# A nanobody at the edge of ribosomal protein bL21

A lysine stands midway along a short strand of bL21, a protein of the bacterial large ribosomal subunit, with a glutamate and hydrophobic residues as neighbours. Our binder, a nanobody, runs its CDR3 alongside this strand. The structures and changes in binding described here are predictions, not measurements.

Target: MYAVVETGGKQYKVAKSEIILVERLKAKEGAEVKLSKVLLAKEGNTTHIGNPYLKGSHVVCDVLGSARGDKVIAYKYKKRKSEKKKIGHRQDFTKLKVKEIEIAE

Starting nanobody: QVQLVESGGGLVQAGGSLRLSCAASGSFSRFISEGWYRQAPGKERELVAAIYRDGSTKYADSVKGRFTISRDNAKNTVYLQMNSLKPEDTAVYYCNFRSPAGDPDEGIEVLYWGKGTPVTVSS

Computed backbone of the complex, before any changes:
Amino acid sequence: MYAVVETGGKQYKVAKSEIILVERLKAKEGAEVKLSKVLLAKEGNTTHIGNPYLKGSHVVCDVLGSARGDKVIAYKYKKRKSEKKKIGHRQDFTKLKVKEIEIAE
Amino acid sequence: QVQLVESGGGLVQAGGSLRLSCAASGSFSRFISEGWYRQAPGKERELVAAIYRDGSTKYADSVKGRFTISRDNAKNTVYLQMNSLKPEDTAVYYCNFRSPAGDPDEGIEVLYWGKGTPVTVSS
């Protein structure tokens, strides 16, 4: 069984016990979070497709902590300087462990 | 960051009453709901009662008419008044506060749990 959830404008395929990295959430390590934007779920041979979300469905996760992605190097040009300026930019992520996928009827 | 402190549990005779309290402390935004869950030995944790921001309530069938959930918004405290207690009400009771993890429209909730307060109802 798996579901596809939406958070932070991105979609994630999730299954029980799986660890995923999502856009940063306001939740601390040890907290439990509930994701309600479930786009679809597959249970055996049955596929549940939302319009756009499966009403009443949710995915429950434990917050394992924060994670940082690789630095994204961005170059900015100033018209009069003709100079590349290296700007370090890191994406903050929240590490989640999927505990439960609840599909509404 | 929210910390939940439960109190009011203990040993009580069947037919008796207890009042559980759960105080939330720390910095937080709006709660979506507050509630009480319980877990008896060898059983799954189950919802006992919930109160929502609009004041509406929900109860497990097994406690309807006996238990009353209430909230004191000024103290950020939720209560569970348990009357006519039965031995089958014996469990560890957990309070639960639910808040948005950011923009409410994102459909992401953070669930805060207390450490639990044991309730034993003797015959």

Numbering is sequential along each chain, not by antibody convention. Binder G107, E109 and L111 pair backbone to backbone with target S36, K34 and E32, respectively, while binder I108 lies against target L25 and L35. Every change is in the binder, in CDR3 unless stated, and each mutant is built on the best design so far, the incumbent.

## 1. G102T/L111F

Per the model, G102T/L111F probably leaves recognition of the target intact. Residue 102 only grazes target K26, before and after. F111 keeps the backbone bond to target E32 and rests on K34, but gives up leucine's packing against E32 and V33. Binder V110 and Y112 gain contacts, perhaps compensating. The starting design stays.

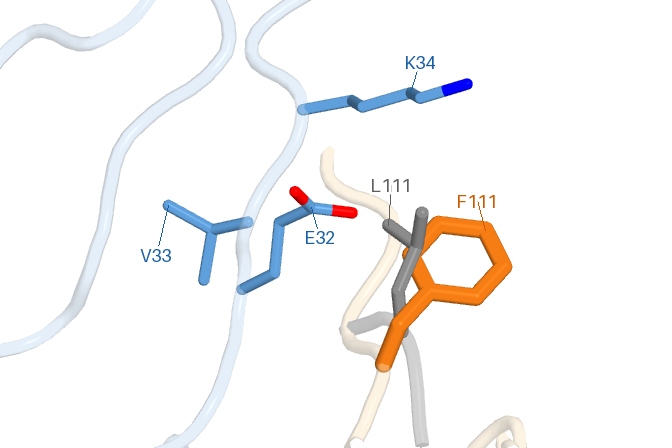
L111F beside target E32, V33 and K34, with the old side chain gray, the new one orange and target residues blue. Each close-up shows one of several predicted models, with close polar atoms joined by dashes; some don't hold up in repeat predictions, and the text doesn't count them.

## 2. R98W/D105E

Seemingly, the R98W/D105E mutant's predicted affinity is lower than the incumbent's. The changes remove a positive charge near target K34 and lengthen the aspartate involved in a backbone hydrogen bond with target K37. The mutant cannot be placed reliably, so I cannot blame either change, and we keep neither.

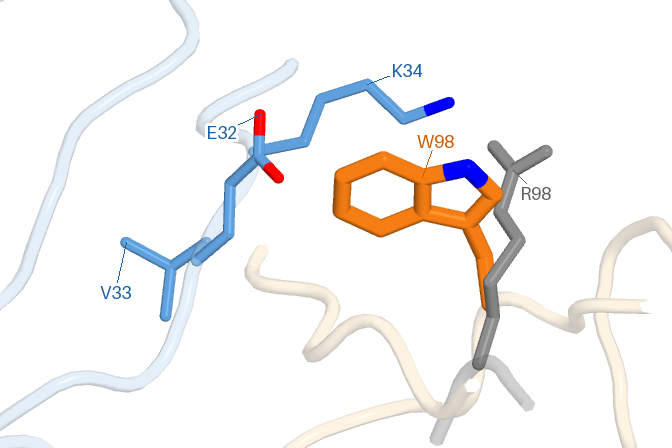
R98W with target E32, V33 and K34.

## 3. E109S

E109S hurts computed binding and is dropped. Glutamate pairs with target K34 through its backbone, which serine could also do, but no dependable complex emerges. Possibly the acid offsets the repulsion between binder R98 and that lysine.

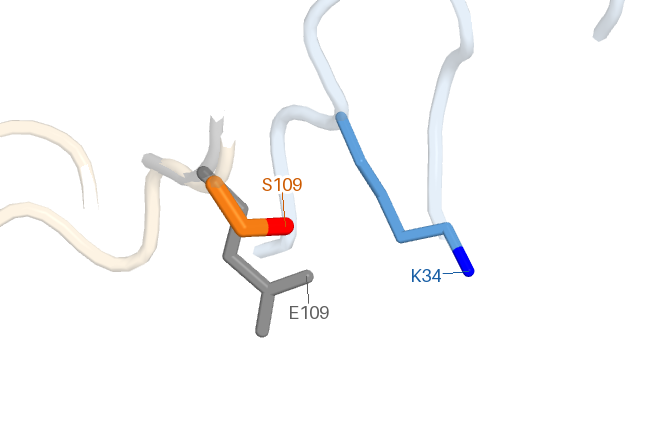
E109S opposite target K34.

## 4. E109Q

With E109Q, predicted binding comes out weaker than the incumbent's, and the placement is again uncertain. Glutamine keeps glutamate's shape without its charge, which suggests that the charge matters in this setting. E109 stays.

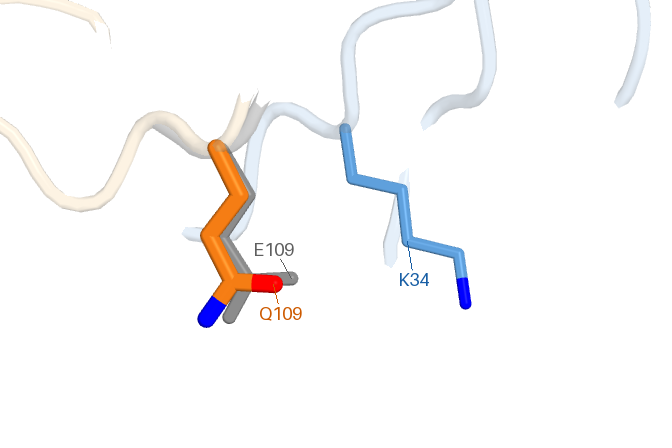
E109Q opposite target K34.

## 5. L111I

Per the model, L111I probably leaves recognition about where it was. Isoleucine retains the backbone bond and packing with target E32, while losing leucine's contacts with V33 and K34. The position apparently tolerates another hydrophobic shape, and the incumbent stands.

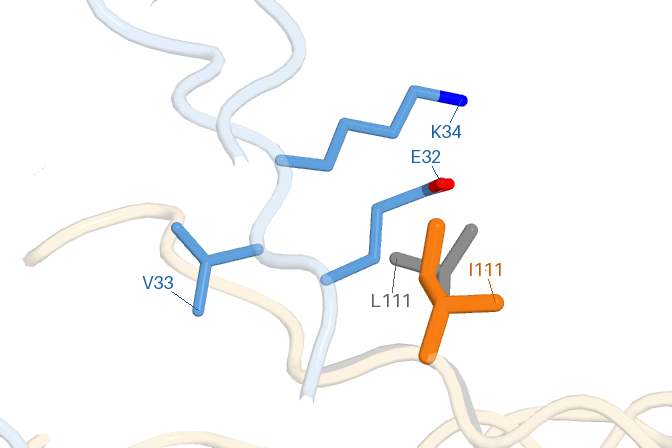
L111I against target E32, V33 and K34.

## 6. A101L

The A101L mutant's predicted affinity appears higher than the incumbent's. Alanine's backbone bond to target K26 gives way to leucine lying against that residue, and binder L111 loses touch with target V33. Lysine has a long hydrocarbon stem, and covering it plausibly outweighs the losses. We carry L101 forward.

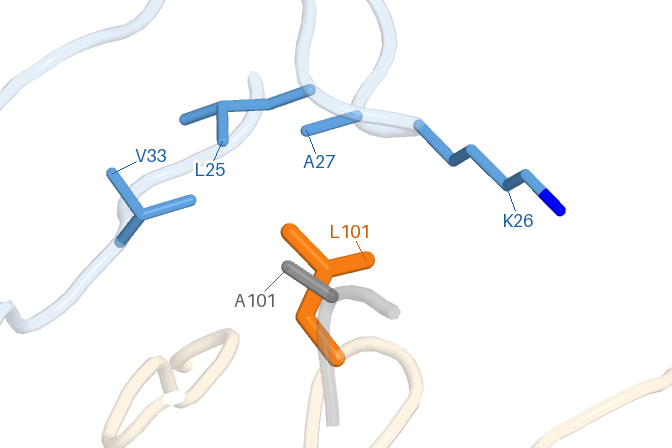
A101L near target L25, K26, A27 and V33.

## 7. G107L

G107L helps modelled binding and becomes the incumbent. The backbone pairing with target S36 survives, and the new side chain settles against target K37, another lysine. Binder E106 also gains a hydrogen bond to the backbone of target G8, so the benefit may be partly indirect.

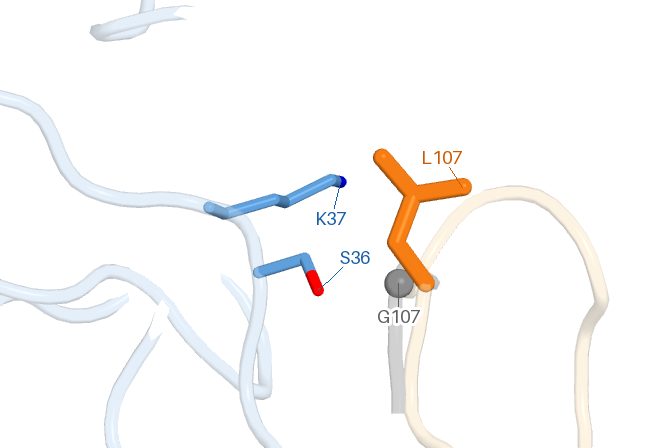
G107L beside target S36 and K37.

## 8. R98E/E109S

With R98E/E109S, computed binding comes out stronger, and both changes are kept. Where arginine held a like charge near target K34, E98 lies along the lysine and forms a salt bridge. S109 maintains the backbone pairing but loses the packing that E109 now had against K34, and binder L111 reaches target V60.

E109S alone was unfavourable in an earlier background. My inference is that an acid at 98 makes the one at 109 dispensable, though R98E is not tested alone.

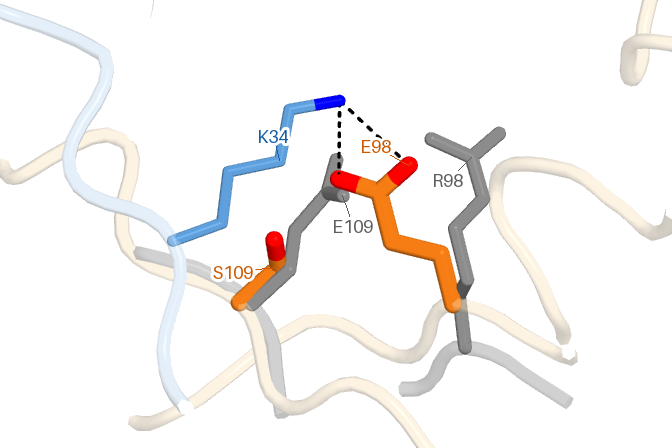
R98E and E109S around target K34.

## 9. S109Q

Per the model, S109Q probably impairs recognition, so serine stays. Both residues make the same backbone bond to target K34, and the contacts do not explain the difference.

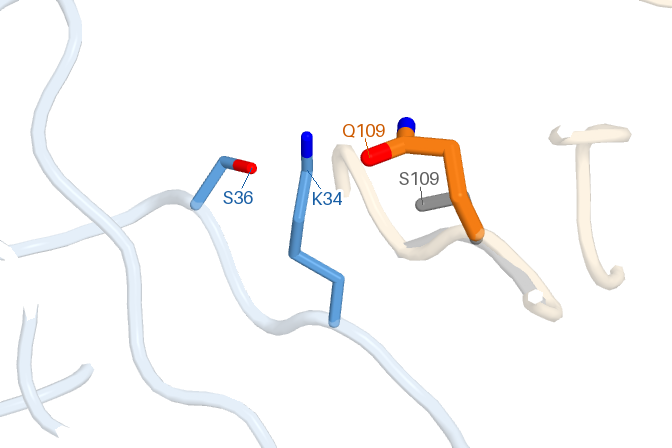
S109Q with target K34 and S36.

## 10. E106S/L107V/S109P/L111V

The predicted affinity of E106S/L107V/S109P/L111V is far below the incumbent's, and it is discarded without a trustworthy structure. Proline lacks the amide hydrogen used in strand pairing, so I suspect it opposite target K34. But the mutant also shortens the side chains that reached target G8, K37 and V60.

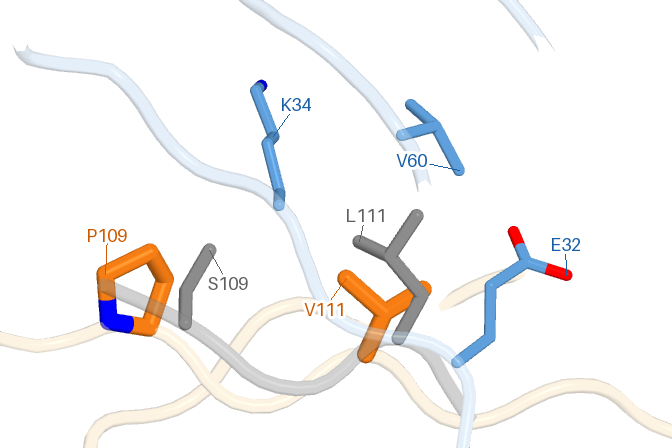
S109P and L111V, laid onto the earlier design's pose, with target E32, K34 and V60.

## 11. E106G/L107I/I108T/L111I

E106G/L107I/I108T/L111I hurts computed binding badly and is not kept. No reliable placement results. Glycine removes the side chain that bonded to target G8, and threonine puts a polar group where isoleucine met target L35. L111I was tolerated earlier, but these changes cannot be separated.

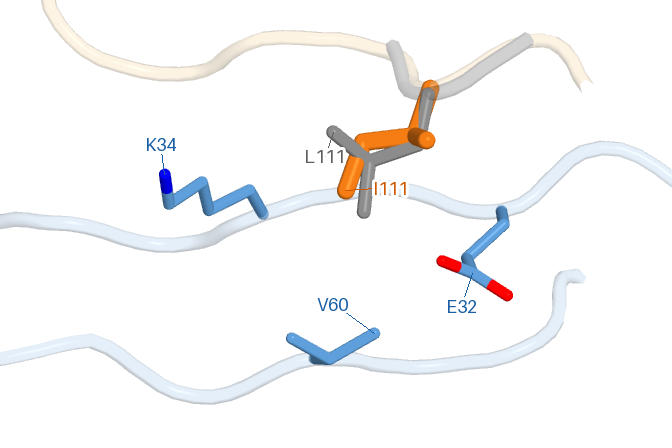
L111I near target E32, K34 and V60.

## 12. E34M/P100A/E106D/L107G

With E34M/P100A/E106D/L107G, predicted binding comes out stronger, and the whole set is carried forward. Neither binder residue 34, in CDR1, nor residue 100 touches the target consistently, before or after. D106 loses the bond to target G8 and merely brushes K37. The restored G107 still pairs with target S36 but no longer covers K37.

These contacts do not account for the gain. They do show that the earlier leucine at 107 is dispensable in this combination.

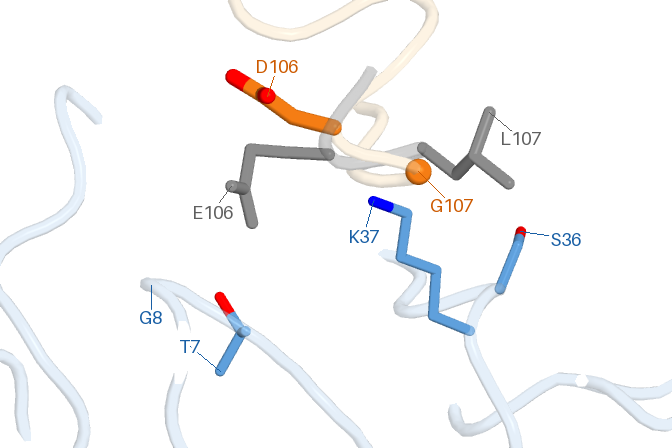
E106D and L107G with target T7, G8, S36 and K37.

## 13. L101R/I108V

Per the model, L101R/I108V probably impairs recognition severely, and the incumbent stays. R101 still lies against target K26, while V108 keeps the contact with target L35 and adds L25. Arginine beside lysine could be repulsive, and valine offers less hydrophobic bulk, so either change may contribute.

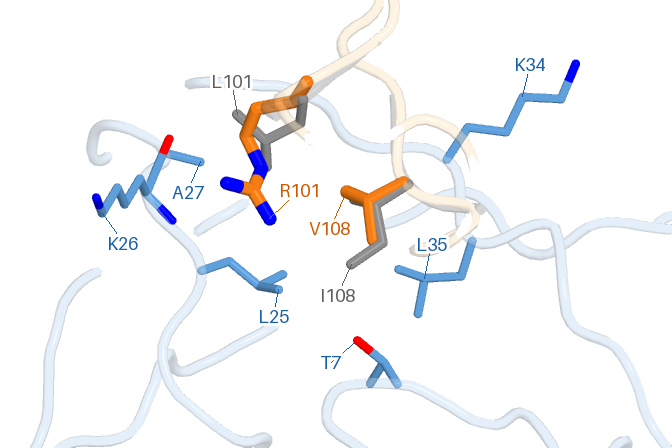
L101R and I108V among target L25, K26, A27 and L35.

## 14. D106W/L111Y

The D106W/L111Y mutant's modelled affinity is much lower than the incumbent's, so it is dropped. W106 rests on target G8, Y111 adds a hydrogen bond to target K34, and binder I108 gains target T7 and L25. Residue 111 loses target V60, however. That loss, or the removal of an acid near target K37, may outweigh the additions.

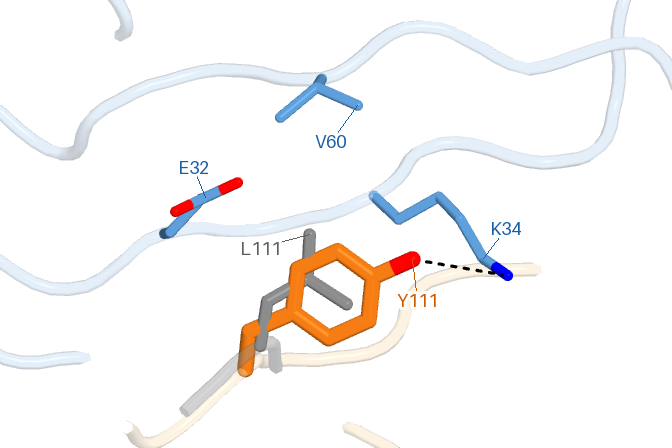
L111Y with target E32, K34 and V60.

## 15. E98D/D106E/G107D/L111H

E98D/D106E/G107D/L111H greatly hurts predicted binding and is set aside. The changes shorten the acid bridging to target K34, lengthen the one near K37, add another opposite S36, and put a polar ring where leucine met V60. With no credible complex to inspect, the cause remains open.

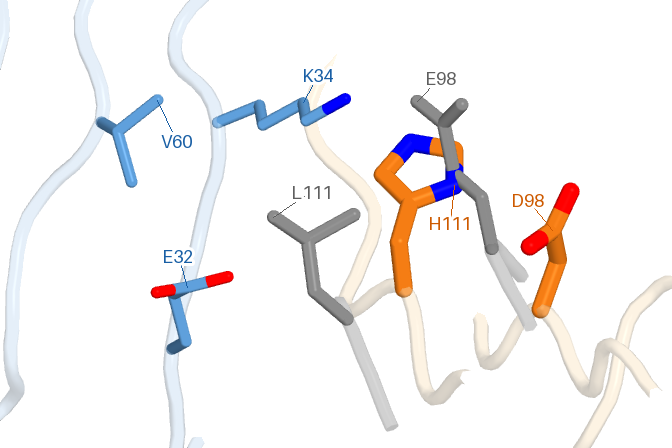
E98D and L111H near target E32, K34 and V60.

## 16. L111D

With L111D, computed binding comes out far weaker, and leucine stays. Aspartate forms a salt bridge with target K34, but also sits close to the like charge of target E32. The backbone bond to E32 and the contact with V60 disappear, as does the hydrogen bond from binder framework residue W113 to E32. The new bridge seems too little to pay for this disruption.

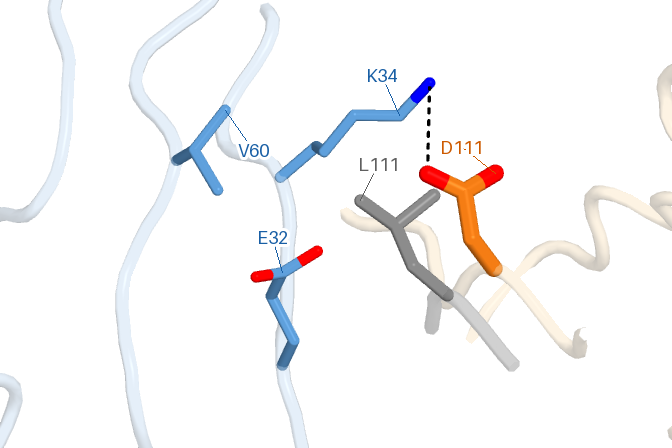
L111D with target E32, K34 and V60.

## 17. L101I/D106N/I108M/V110G

Per the model, L101I/D106N/I108M/V110G probably damages recognition heavily, and it is not retained. I101 shifts from target K26 to V33, N106 gains a backbone hydrogen bond with target T7, and M108 spreads over target T7, L25 and L35. Residue 110 still only skims target E32 and V33. Leaving K26 or loosening the strand with glycine could be costly, but neither is isolated.

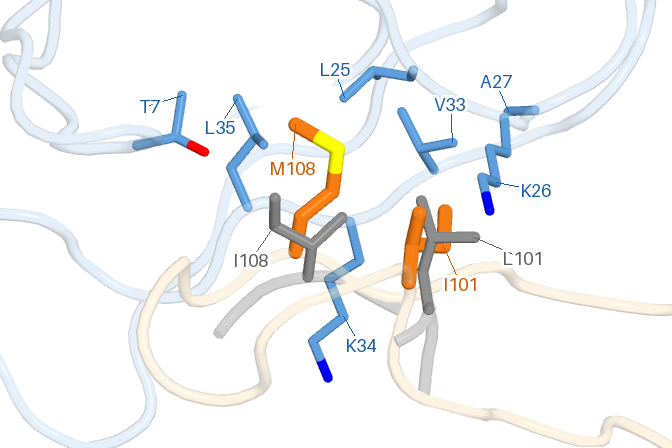
L101I and I108M with target T7, L25, K26, V33 and L35.

## What bL21 wants from a binder

The overall best is mutant 12, which differs from the start by E34M/R98E/P100A/A101L/E106D/E109S. It has a confidently modelled interface and is predicted to bind far better than the starting nanobody.

Final nanobody: QVQLVESGGGLVQAGGSLRLSCAASGSFSRFISMGWYRQAPGKERELVAAIYRDGSTKYADSVKGRFTISRDNAKNTVYLQMNSLKPEDTAVYYCNFESALGDPDDGISVLYWGKGTPVTVSS

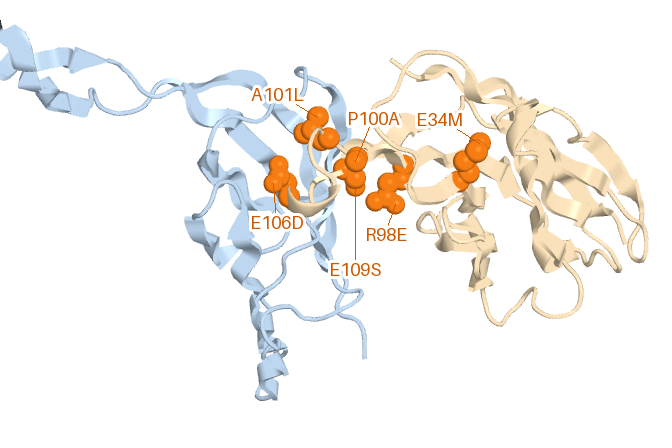
The final complex, with the target pale blue, the binder pale orange and side chains that differ from the start as orange spheres.

The predictions favor a CDR3 that pairs with the target strand, with binder positions 107, 109 and 111 opposite target S36, K34 and E32. Binder D105 and W113 add hydrogen bonds at either end, to target K37 and E32.

Around that backbone, they favor glutamate at binder 98 to meet target K34, and leucine at 101 against target K26. With E98 present, serine suits 109 better than glutamine, while 107 can be glycine or leucine, depending on context. The best design keeps isoleucine at 108 against target L35, though that position is never varied alone. Position 111 suits a hydrophobic side chain, with leucine reaching target V60.

The clearest things to avoid, on these predictions, are an acid at 111, beside target E32, and removing the acid at 109 while R98 remains. Proline within the paired strand and arginine beside target K26 are also suspect, although both appear only alongside other changes.